# Reshaping a minibinder against a Geobacter glycosyl transferase domain

The target was a glycosyl transferase family 1 domain-containing protein from Geobacter pickeringii, and the sequence used may represent just one domain. The site comprised largely hydrophobic beta strands and the helices and loops around them.

Target sequence: MSPKGFAYLVDAMEILHRHGGLNKIPVVLAFGGGGYIREETEVIMRKGLSDYFRFMPFTPDISAAINGVDVVVMPSLWEACPLVAMETLVCGVPLIGTNCLGLREVLDGTPAKMVDMANASALAQAIKEEIITNTKHLSESYVPEAVSRFDMVKMYNNIYKLYQEVMIR

Starting minibinder, 84 residues: QSPAELVSSMSLSNLTKLIVLVFRRKYGGGLIAVFLDDDFDFGGDDDGDDFDFDSLSDDLFDSLFDFFNSEEFYDVFDDIAKNN

The predicted pose of the binder on its target:
């Protein structure tokens, strides 16, 4: 089971597709994914969901990707250091994440929507609510606090890169 | 200039911005991002930000949309994953 929980996002989009309540179902831009994403692409096709997913098979410029979308979704089952969540909050972009270990502590006290992990119905509902009632203004208002709270994201990334260079030799 | 030639000459930052801009124009909104990898670099230099996205023609945007949904695009980046 991938710790990113992508299968639960696929199930959430199936729920939105089948049960309606939205005039326009959002499109998921999925970045990265390596070898396991091929199996998920086949599941998406069999479920008739291909129109809702676009796969970008590379690791993007994360800030550029975040700033270009309406909402970031982290359907994670666990996170060691949720840098995507921190960067999303710093960028002032709406975030939907789970209450999994490693993520709930970052999301607590933020405007992000937090849903129970491994719960496609809760995830679908959070996506629907965000599309119907855009919370961009709340995310933008939190940016000064996010910057203050998460300014260490750049410092952690630089320390991580230095650690990798020493260990690789 | 073809979509493949333009894309191959771009920095990762500008390519990411272009992809999102193309899909945003086409769909008018309602974009979700999900990130499936853990390897992120937040401390990188931003030297690729000088690209003039406002200069792109509507015809080129349509061609880029078709390119980003094509087997050619998928095959190029699938080969990158296989070579790692």
């Amino acid at each position: 089971m991938s710790p990113k929980g992508f299968a639960y996002l696929v199930d959430a989009m199936e729920i939105l597709h089948r049960h309606g309540g939205l005039n326009k179902i959002p499109v998921v831009l999925a970045f990265g994914g390596g070898g396991y994403i091929r199996e998920e692409t086949e599941v998406i096709m069999r479920k008739g969901l291909s129109d809702y997913f676009r796969f970008m098979p590379f690791t993007p410029d994360i800030s550029a990707a975040i700033n270009g979308v309406d909402v970031v979704v982290m359907p994670s089952l666990w996170e060691a250091c949720p840098l995507v969540a921190m960067e999303t909050l710093v960028c002032g972009v709406p975030l939907i994440g789970t209450n999994c270990l490693g993520l709930r502590e970052v999301l607590d006290g933020t405007p992000a929507k937090m849903v129970d992990m491994a719960n496609a119905s809760a995830l679908a509902q959070a996506i629907k609510e965000e599309i119907i009632t855009n919370t961009k203004h709340l995310s933008e208002s939190y940016v000064p606090e996010a910057v203050s709270r998460f300014d260490m994201v750049k410092m952690y990334n630089n320390i991580y890169k230095l650690y990798q260079e020493v260990m690789i030799r | 200039q073809s979509p493949a030639e333009l894309v191959s000459s771009m920095s990762l930052s500008n390519l990411t911005k272009l992809i999102v801009l193309v899909f945003r124009r086409k769909y008018g909104g309602g974009l979700i991002a999900v990130f499936l990898d853990d390897d992120f670099d937040f401390g990188g230099d931003d030297d690729g930000d000088d690209f003039d996205f406002d200069s792109l023609s509507d015809d080129l945007f349509d061609s880029l949309f078709d390119f980003f949904n094509s087997e050619e695009f998928y095959d190029v980046f699938d080969d990158i994953a296989k070579n790692n």

Every structure here was predicted, and every outcome came from comparing computed interfaces rather than from measurement.

In the starting model, binder residues 31 to 35 formed a strand hydrogen-bonded between two target strands. The binder's second helix lay alongside, with further contacts coming from the loop after the strand and from later helices. Each variant applied several swaps to the running best. Residues below belong to the binder unless marked as the target's.

## The central strand and its flanks

Variant 1 combined F23W, A33L, L36Q and G43L. Its predicted binding was worse than that of the starting design, which was kept. Trp23 retained the old helix contacts, while Leu33 in the strand and Leu43 in the loop touched more of the target. Gln36, however, lost leucine's packing against target Phe31, Gly32, Gly33 and Ile37. A polar amide may have suited that greasy patch poorly.

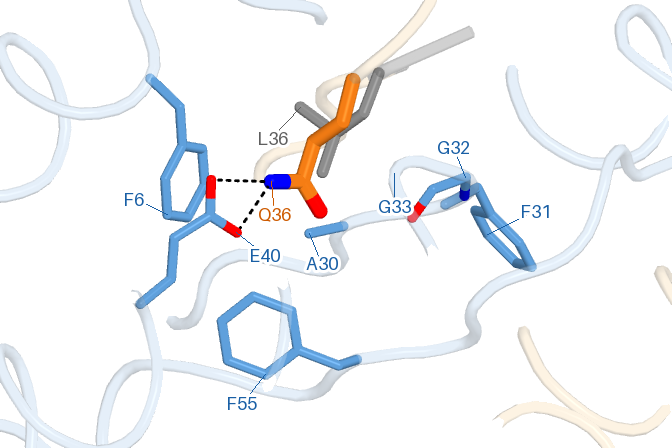
L36Q, with the old side chain in gray, the new one in orange, and target residues including Phe6, Ala30 and Phe31 in blue. Throughout, dashed lines are the polar contacts of just the one model drawn; the text follows the consensus of the predictions, so the two can differ.

Variant 2 introduced Y27E, I32F, F35N and D46E, which were predicted to impair binding and were dropped. In the strand, Phe35 had nestled among target residues including Phe31, Ile62, Ile66 and Val84, whereas the small, polar Asn35 hardly reached the target. That seemed the likeliest cost, since Phe32 kept isoleucine's partners, Glu27 formed a salt bridge with target Arg54, and position 46 stayed off the interface.

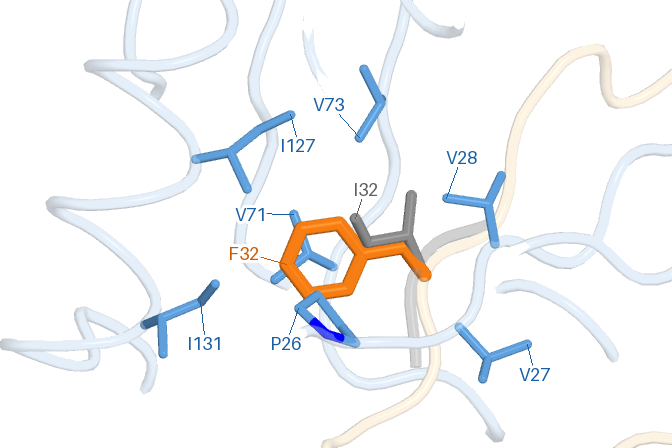
I32F among target Pro26, Val28, Val71, Val73 and Ile127.

With G29R, G30P and Y74F in place, variant 3's predicted binding stayed about level, so the starting design remained. Just before the strand, Arg29 hydrogen-bonded to the backbone of target Ile25 and Asp51, and Pro30 rested against target Lys24, Pro26 and Ile131. Phe74, in the fourth helix, reached target Pro57. Packing lost at Leu12 and Ile19 may have offset these additions.

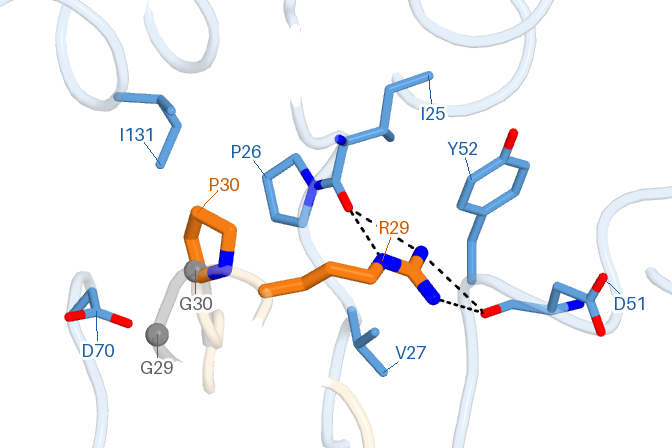
G30P and G29R beside target Ile25, Pro26, Val27, Asp51 and Ile131.

Variant 4 carried G30P, F40Y, D41E and F77Y. Its modelled binding was better than the starting design's, and it became the running best. Pro30 again met target Lys24, Pro26 and Ile131 while keeping the backbone bond to target Val27. Tyr40 and Tyr77 lost the packing of the phenylalanines they replaced, and Glu41 made no lasting contact. Proline, which adds nonpolar surface and stiffens a loop, was a plausible contributor, but it was not isolated and had brought no net gain in variant 3.

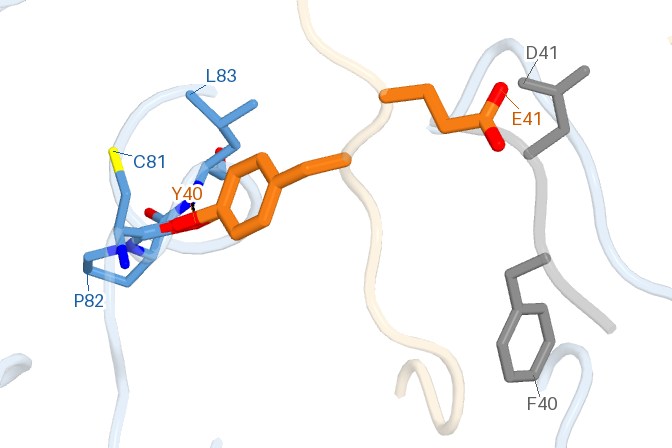
F40Y and D41E near target Cys81, Pro82 and Leu83, with the old binder laid onto the new pose.

Swapped into the running best, variant 5's G29R, N69Q and Y74F were predicted to boost binding, and all were carried forward. Arg29 bonded to the backbone of target Ile25 and lay against target Val27 and Tyr52. In the third helix, the longer Gln69 reached target Arg54, while Phe74 covered target Met56 and Pro57. All three positions had previously contributed little contact, so any could have helped. In this model, Tyr40 and Tyr77 also packed against the target.

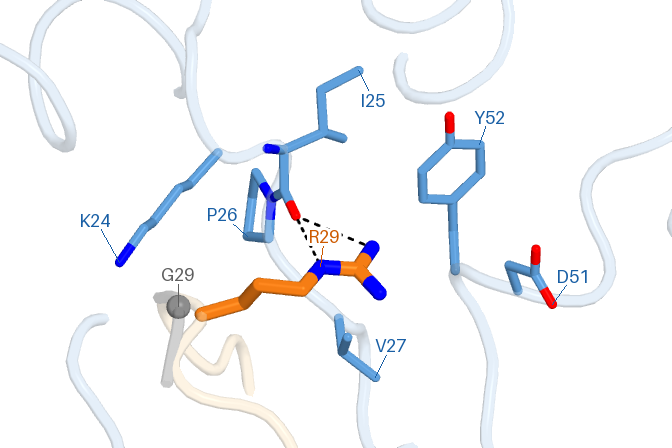
G29R beside target Lys24, Ile25, Val27 and Tyr52.

## The second helix, the strand and the following loop

With K17R, V20P and F42G, variant 6's computed binding stayed roughly level, and variant 5 remained the running best. Arg17 still touched target Ala64, and Pro20 kept target Gly68 but lost target Ala65. Gly42 gave up a broad patch that included target Leu83, Met86, Val90 and Phe150. The contacts did not explain why losing this ring and putting proline in a helix cost so little.

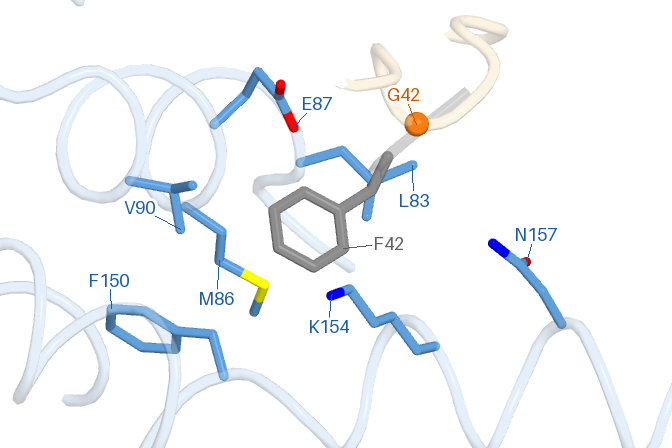
F42G facing target Leu83, Met86, Glu87, Val90 and Phe150.

Variant 7 made the swaps Y27T, R29Y, L36S and D38E. Its predicted binding was far worse than that of the running best, and it was discarded. Thr27 lost target Arg54, Tyr29 lost the bond to target Ile25, Ser36 lost target Phe6 and Ile37, and Glu38 lost the salt bridge to target Lys4. The binder also shifted, perhaps because its hold loosened at both ends of the strand.

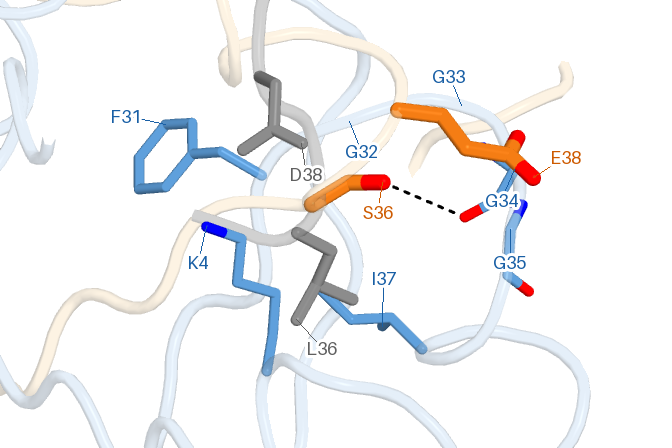
L36S and D38E near target Lys4, Gly32, Gly35 and Ile37.

Variant 8's R24N, I32A, D37Y and D39W were predicted to impair binding severely and were not kept. Asn24 lost arginine's salt bridge to target Asp70. Ala32 preserved the strand's backbone bonds but no longer reached target Pro26, Val71, Val73 or Ile127. The new loop aromatics found contacts in a shifted pose, apparently too little to replace the charge pair and hydrophobic packing.

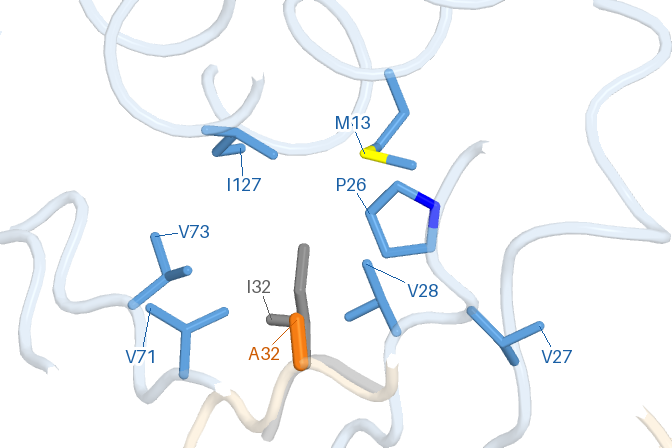
I32A among target Pro26, Val28, Val71, Val73 and Ile127.

With F23E, L31D, D45N and Y77L in place, variant 9's expected binding fell sharply, and it was set aside. Glu23 gained a salt bridge to target Arg54, Asp31 kept the strand pairing, Leu77 lay against target Pro57 and Phe58, and Asn45 remained unengaged. Yet both new carboxylates sat against hydrophobic residues, including target Leu29. The cost of stripping water from those charges may have outweighed their contacts.

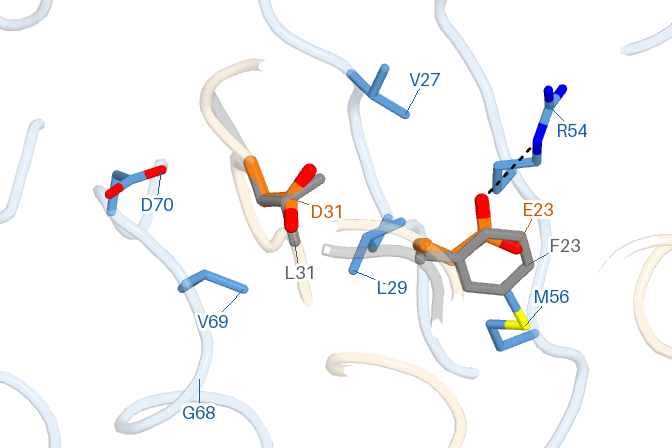
L31D and F23E beside target Leu29, Arg54, Met56 and Val69.

Variant 10 combined V20R, L31P, E41A and F42L. Its predicted binding was far worse than that of the running best, which stood. The binder could not be placed reliably, leaving no contacts to interpret. One possible cause was Pro31, since proline lacks the backbone NH used in strand pairing.

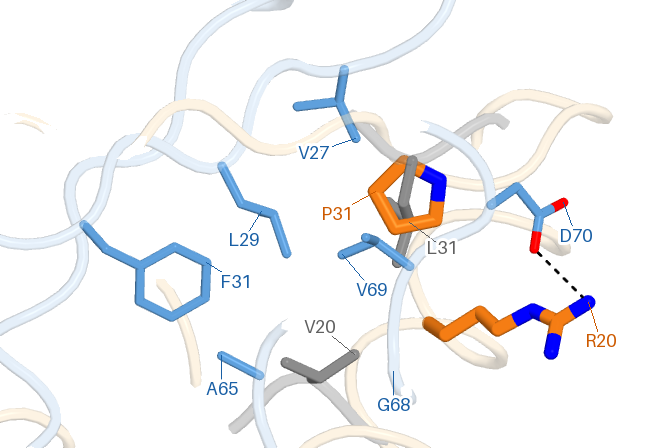
L31P and V20R with target Leu29, Ala65, Gly68, Val69 and Asp70.

Variant 11 introduced F42G, S70T and N84Q, which greatly impaired modelled binding and were dropped. Gly42 again surrendered the patch around target Met86, and Thr16 lost its bond to target Thr59. Positions 70 and 84 had no stable contact before or after. Because variant 6 had tolerated F42G, the missing ring alone could not explain this result.

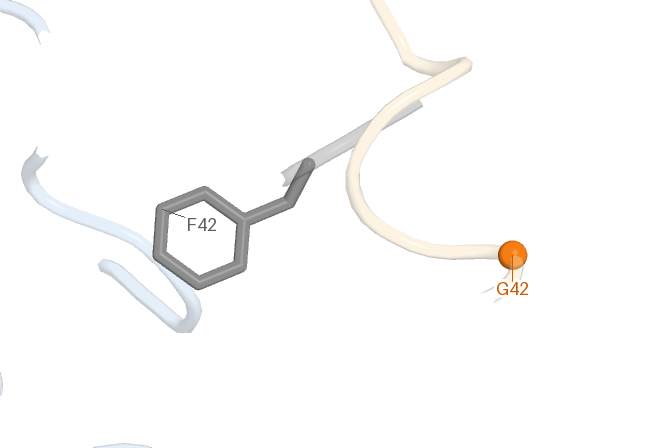
F42G, with the old binder laid onto the new pose and no target residue close enough to draw.

With S13I, R29W and F35W, variant 12's predicted binding fell steeply, so the running best held. In the second helix, Ile13 could not reproduce serine's hydrogen bond to target Asp61. Trp29 lost the bond to target Ile25 and moved against target Asp70 and Ile131. Trp35 kept all of phenylalanine's partners, so lost polar bonds or crowding by the larger ring may have been responsible.

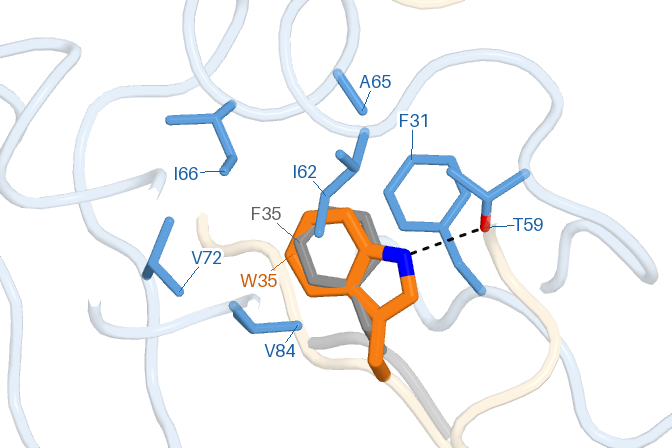
F35W among target Phe31, Ile62, Ile66, Val72 and Val84.

Variant 13 carried S13N, L31D and F73V. Its computed binding was far worse than the running best's, and it was rejected. Asn13 preserved the bond to target Asp61, but the smaller Val73 lost target Pro57. Asp31 kept its backbone bonds while placing a negative charge near target Asp70. Together with variant 9, this suggested that aspartate suited position 31 poorly, although neither variant tested it alone.

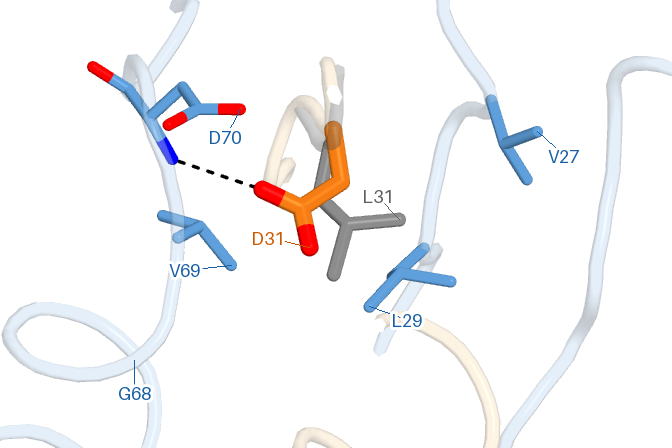
L31D beside target Val27, Leu29, Val69 and Asp70.

## Side chains across the strand, loops and helices

Variant 14's Y40W, D45S and F74Q were predicted to impair binding and were left behind. Trp40 kept target Ile62 but traded target Phe58 and Val84 for other neighbours, while Ser45 stayed off the interface. Gln74 lost the ring's contact with target Met56 and Pro57, a nonpolar surface that probably offered little to an amide.

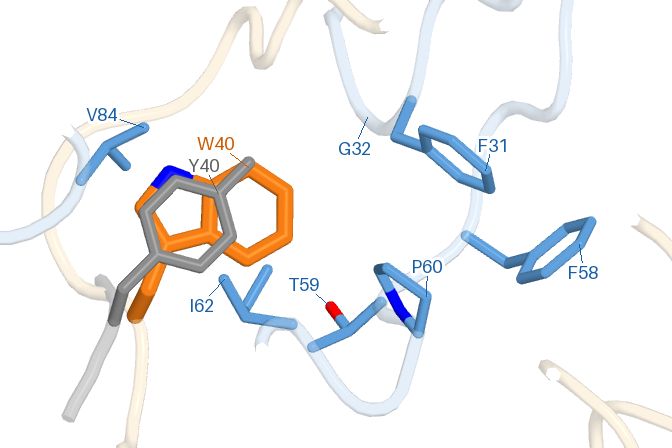
Y40W near target Phe31, Phe58, Pro60, Ile62 and Val84.

With V20I, V34W, E41Y and Q69N in place, variant 15's modelled binding fell, and it was not adopted. Ile20, Trp34 and Tyr41 all gained contacts, with the tryptophan reaching target Lys4 and Pro75. Meanwhile, Asn69 kept the bond to target Arg54 without the packing, and Leu36 lost target Phe6. Extra bulk in the strand may have disturbed its neighbours.

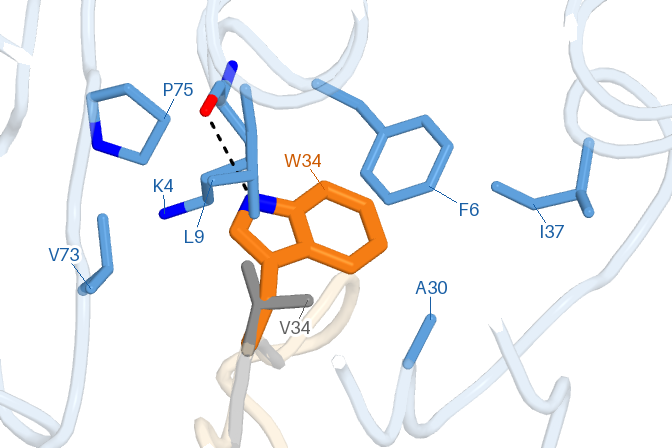
V34W among target Lys4, Phe6, Leu9, Ala30 and Pro75.

Variant 16 restored starting residues through P30G, E41D and F74Y. Predicted binding was far worse than that of the running best, so the reversals were dropped. Gly30 lost the packing against target Lys24, Pro26 and Ile131, and Tyr74 let go of target Met56 and Pro57. Position 41 had little contact either way, which pointed to Pro30, Phe74 or both as useful.

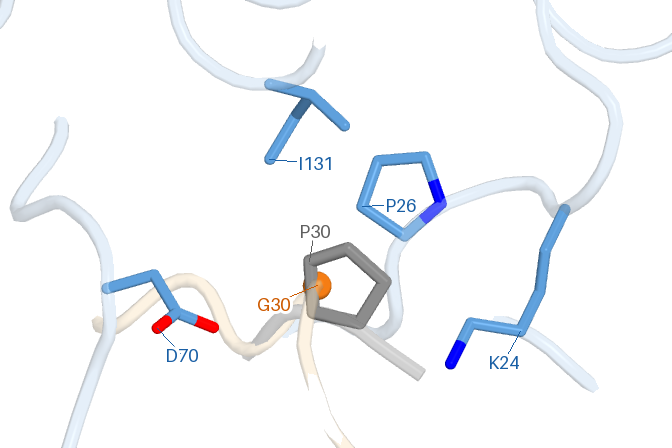
P30G beside target Lys24, Pro26, Asp70 and Ile131.

Variant 17 brought in S13F, I19T and F42Y, which weakened predicted binding and were not retained. Phe13 lost the hydrogen bond to target Asp61, and Thr19 set a more polar side chain against target Met56. Tyr42 kept target Glu87 and Lys154 but left the hydrophobic part of its patch. Any of these could have contributed.

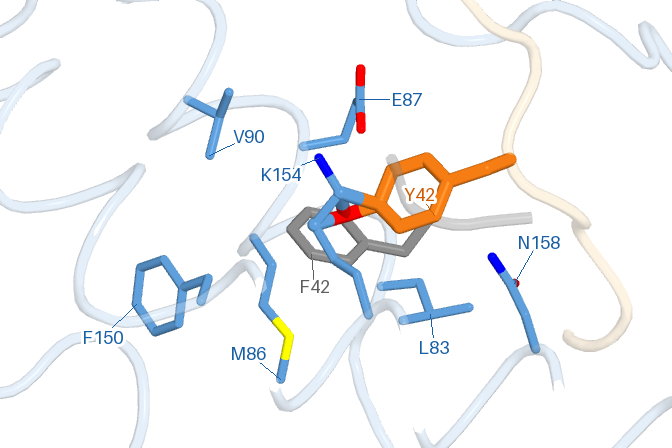
F42Y facing target Leu83, Met86, Glu87, Phe150 and Lys154.

With F23Y, A33E, D38E and Y40L, variant 18's expected binding fell, leaving the running best unchanged. Tyr23 kept the same partners, but Glu33 pushed a probably unwelcome charge among target Phe31, Ala65 and Val69. Glu38 again lost the salt bridge to target Lys4, and Leu40 retained only target Ile62.

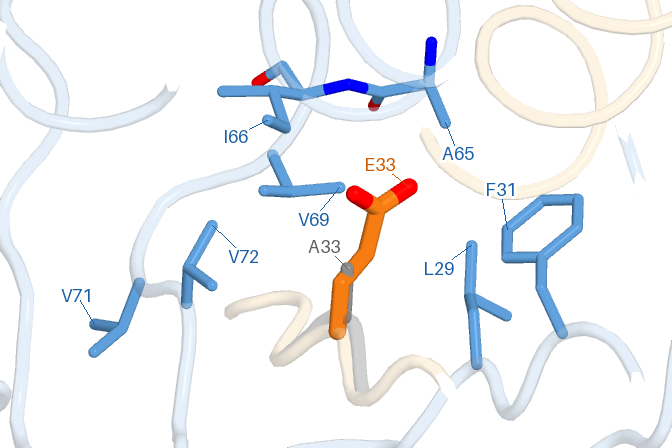
A33E among target Phe31, Ala65, Ile66 and Val69.

## The whole interface

The best design overall was variant 5, carrying G29R, G30P, F40Y, D41E, N69Q, Y74F and F77Y. It was predicted to bind better than the start, and its interface was modelled with confidence.

Final sequence: QSPAELVSSMSLSNLTKLIVLVFRRKYGRPLIAVFLDDDYEFGGDDDGDDFDFDSLSDDLFDSLFDFFQSEEFFDVYDDIAKNN

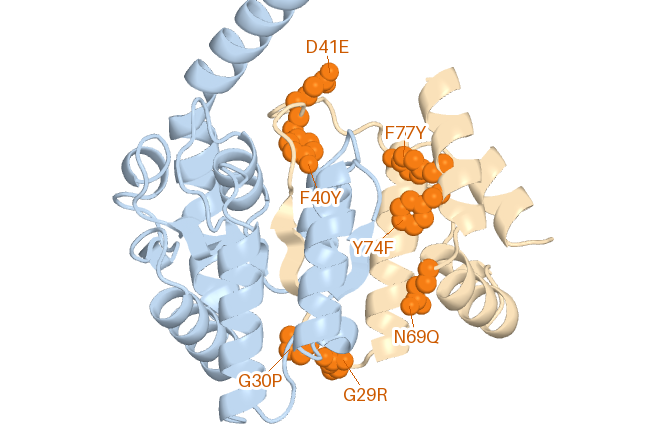
The final complex, with the target in pale blue, the binder in pale orange, and side chains that differ from the start as orange spheres.

Because swaps always came in groups, the preferences at individual positions remained inferences. The predictions favored an uncharged, hydrophobic stretch paired between the target's strands: Leu31, Ile32, a small Ala33, Val34, Phe35 and the adjoining Leu36. Leading into it, they favored Pro30 against target Pro26 and Ile131, accompanied by Arg29 bonding to the target's backbone.

Around that core, the favored design placed Phe23 and Phe74 against target Met56, Phe73 against target Pro57, and Tyr40 against target Ile62. Phe42 covered a broad patch, though the evidence for needing it was mixed. Polar partners lined the edges: Ser13 for target Asp61, Arg24 for target Asp70, Asp38 for target Lys4, and Tyr27 and Gln69 for target Arg54.

The predictions disfavored variants that put charge, proline or tryptophan into the strand, shrank Ile32, made positions 35, 36 or 74 more polar, or broke the flanking salt bridges. They rewarded matching each side chain's size and polarity to its patch more reliably than simply adding contacts.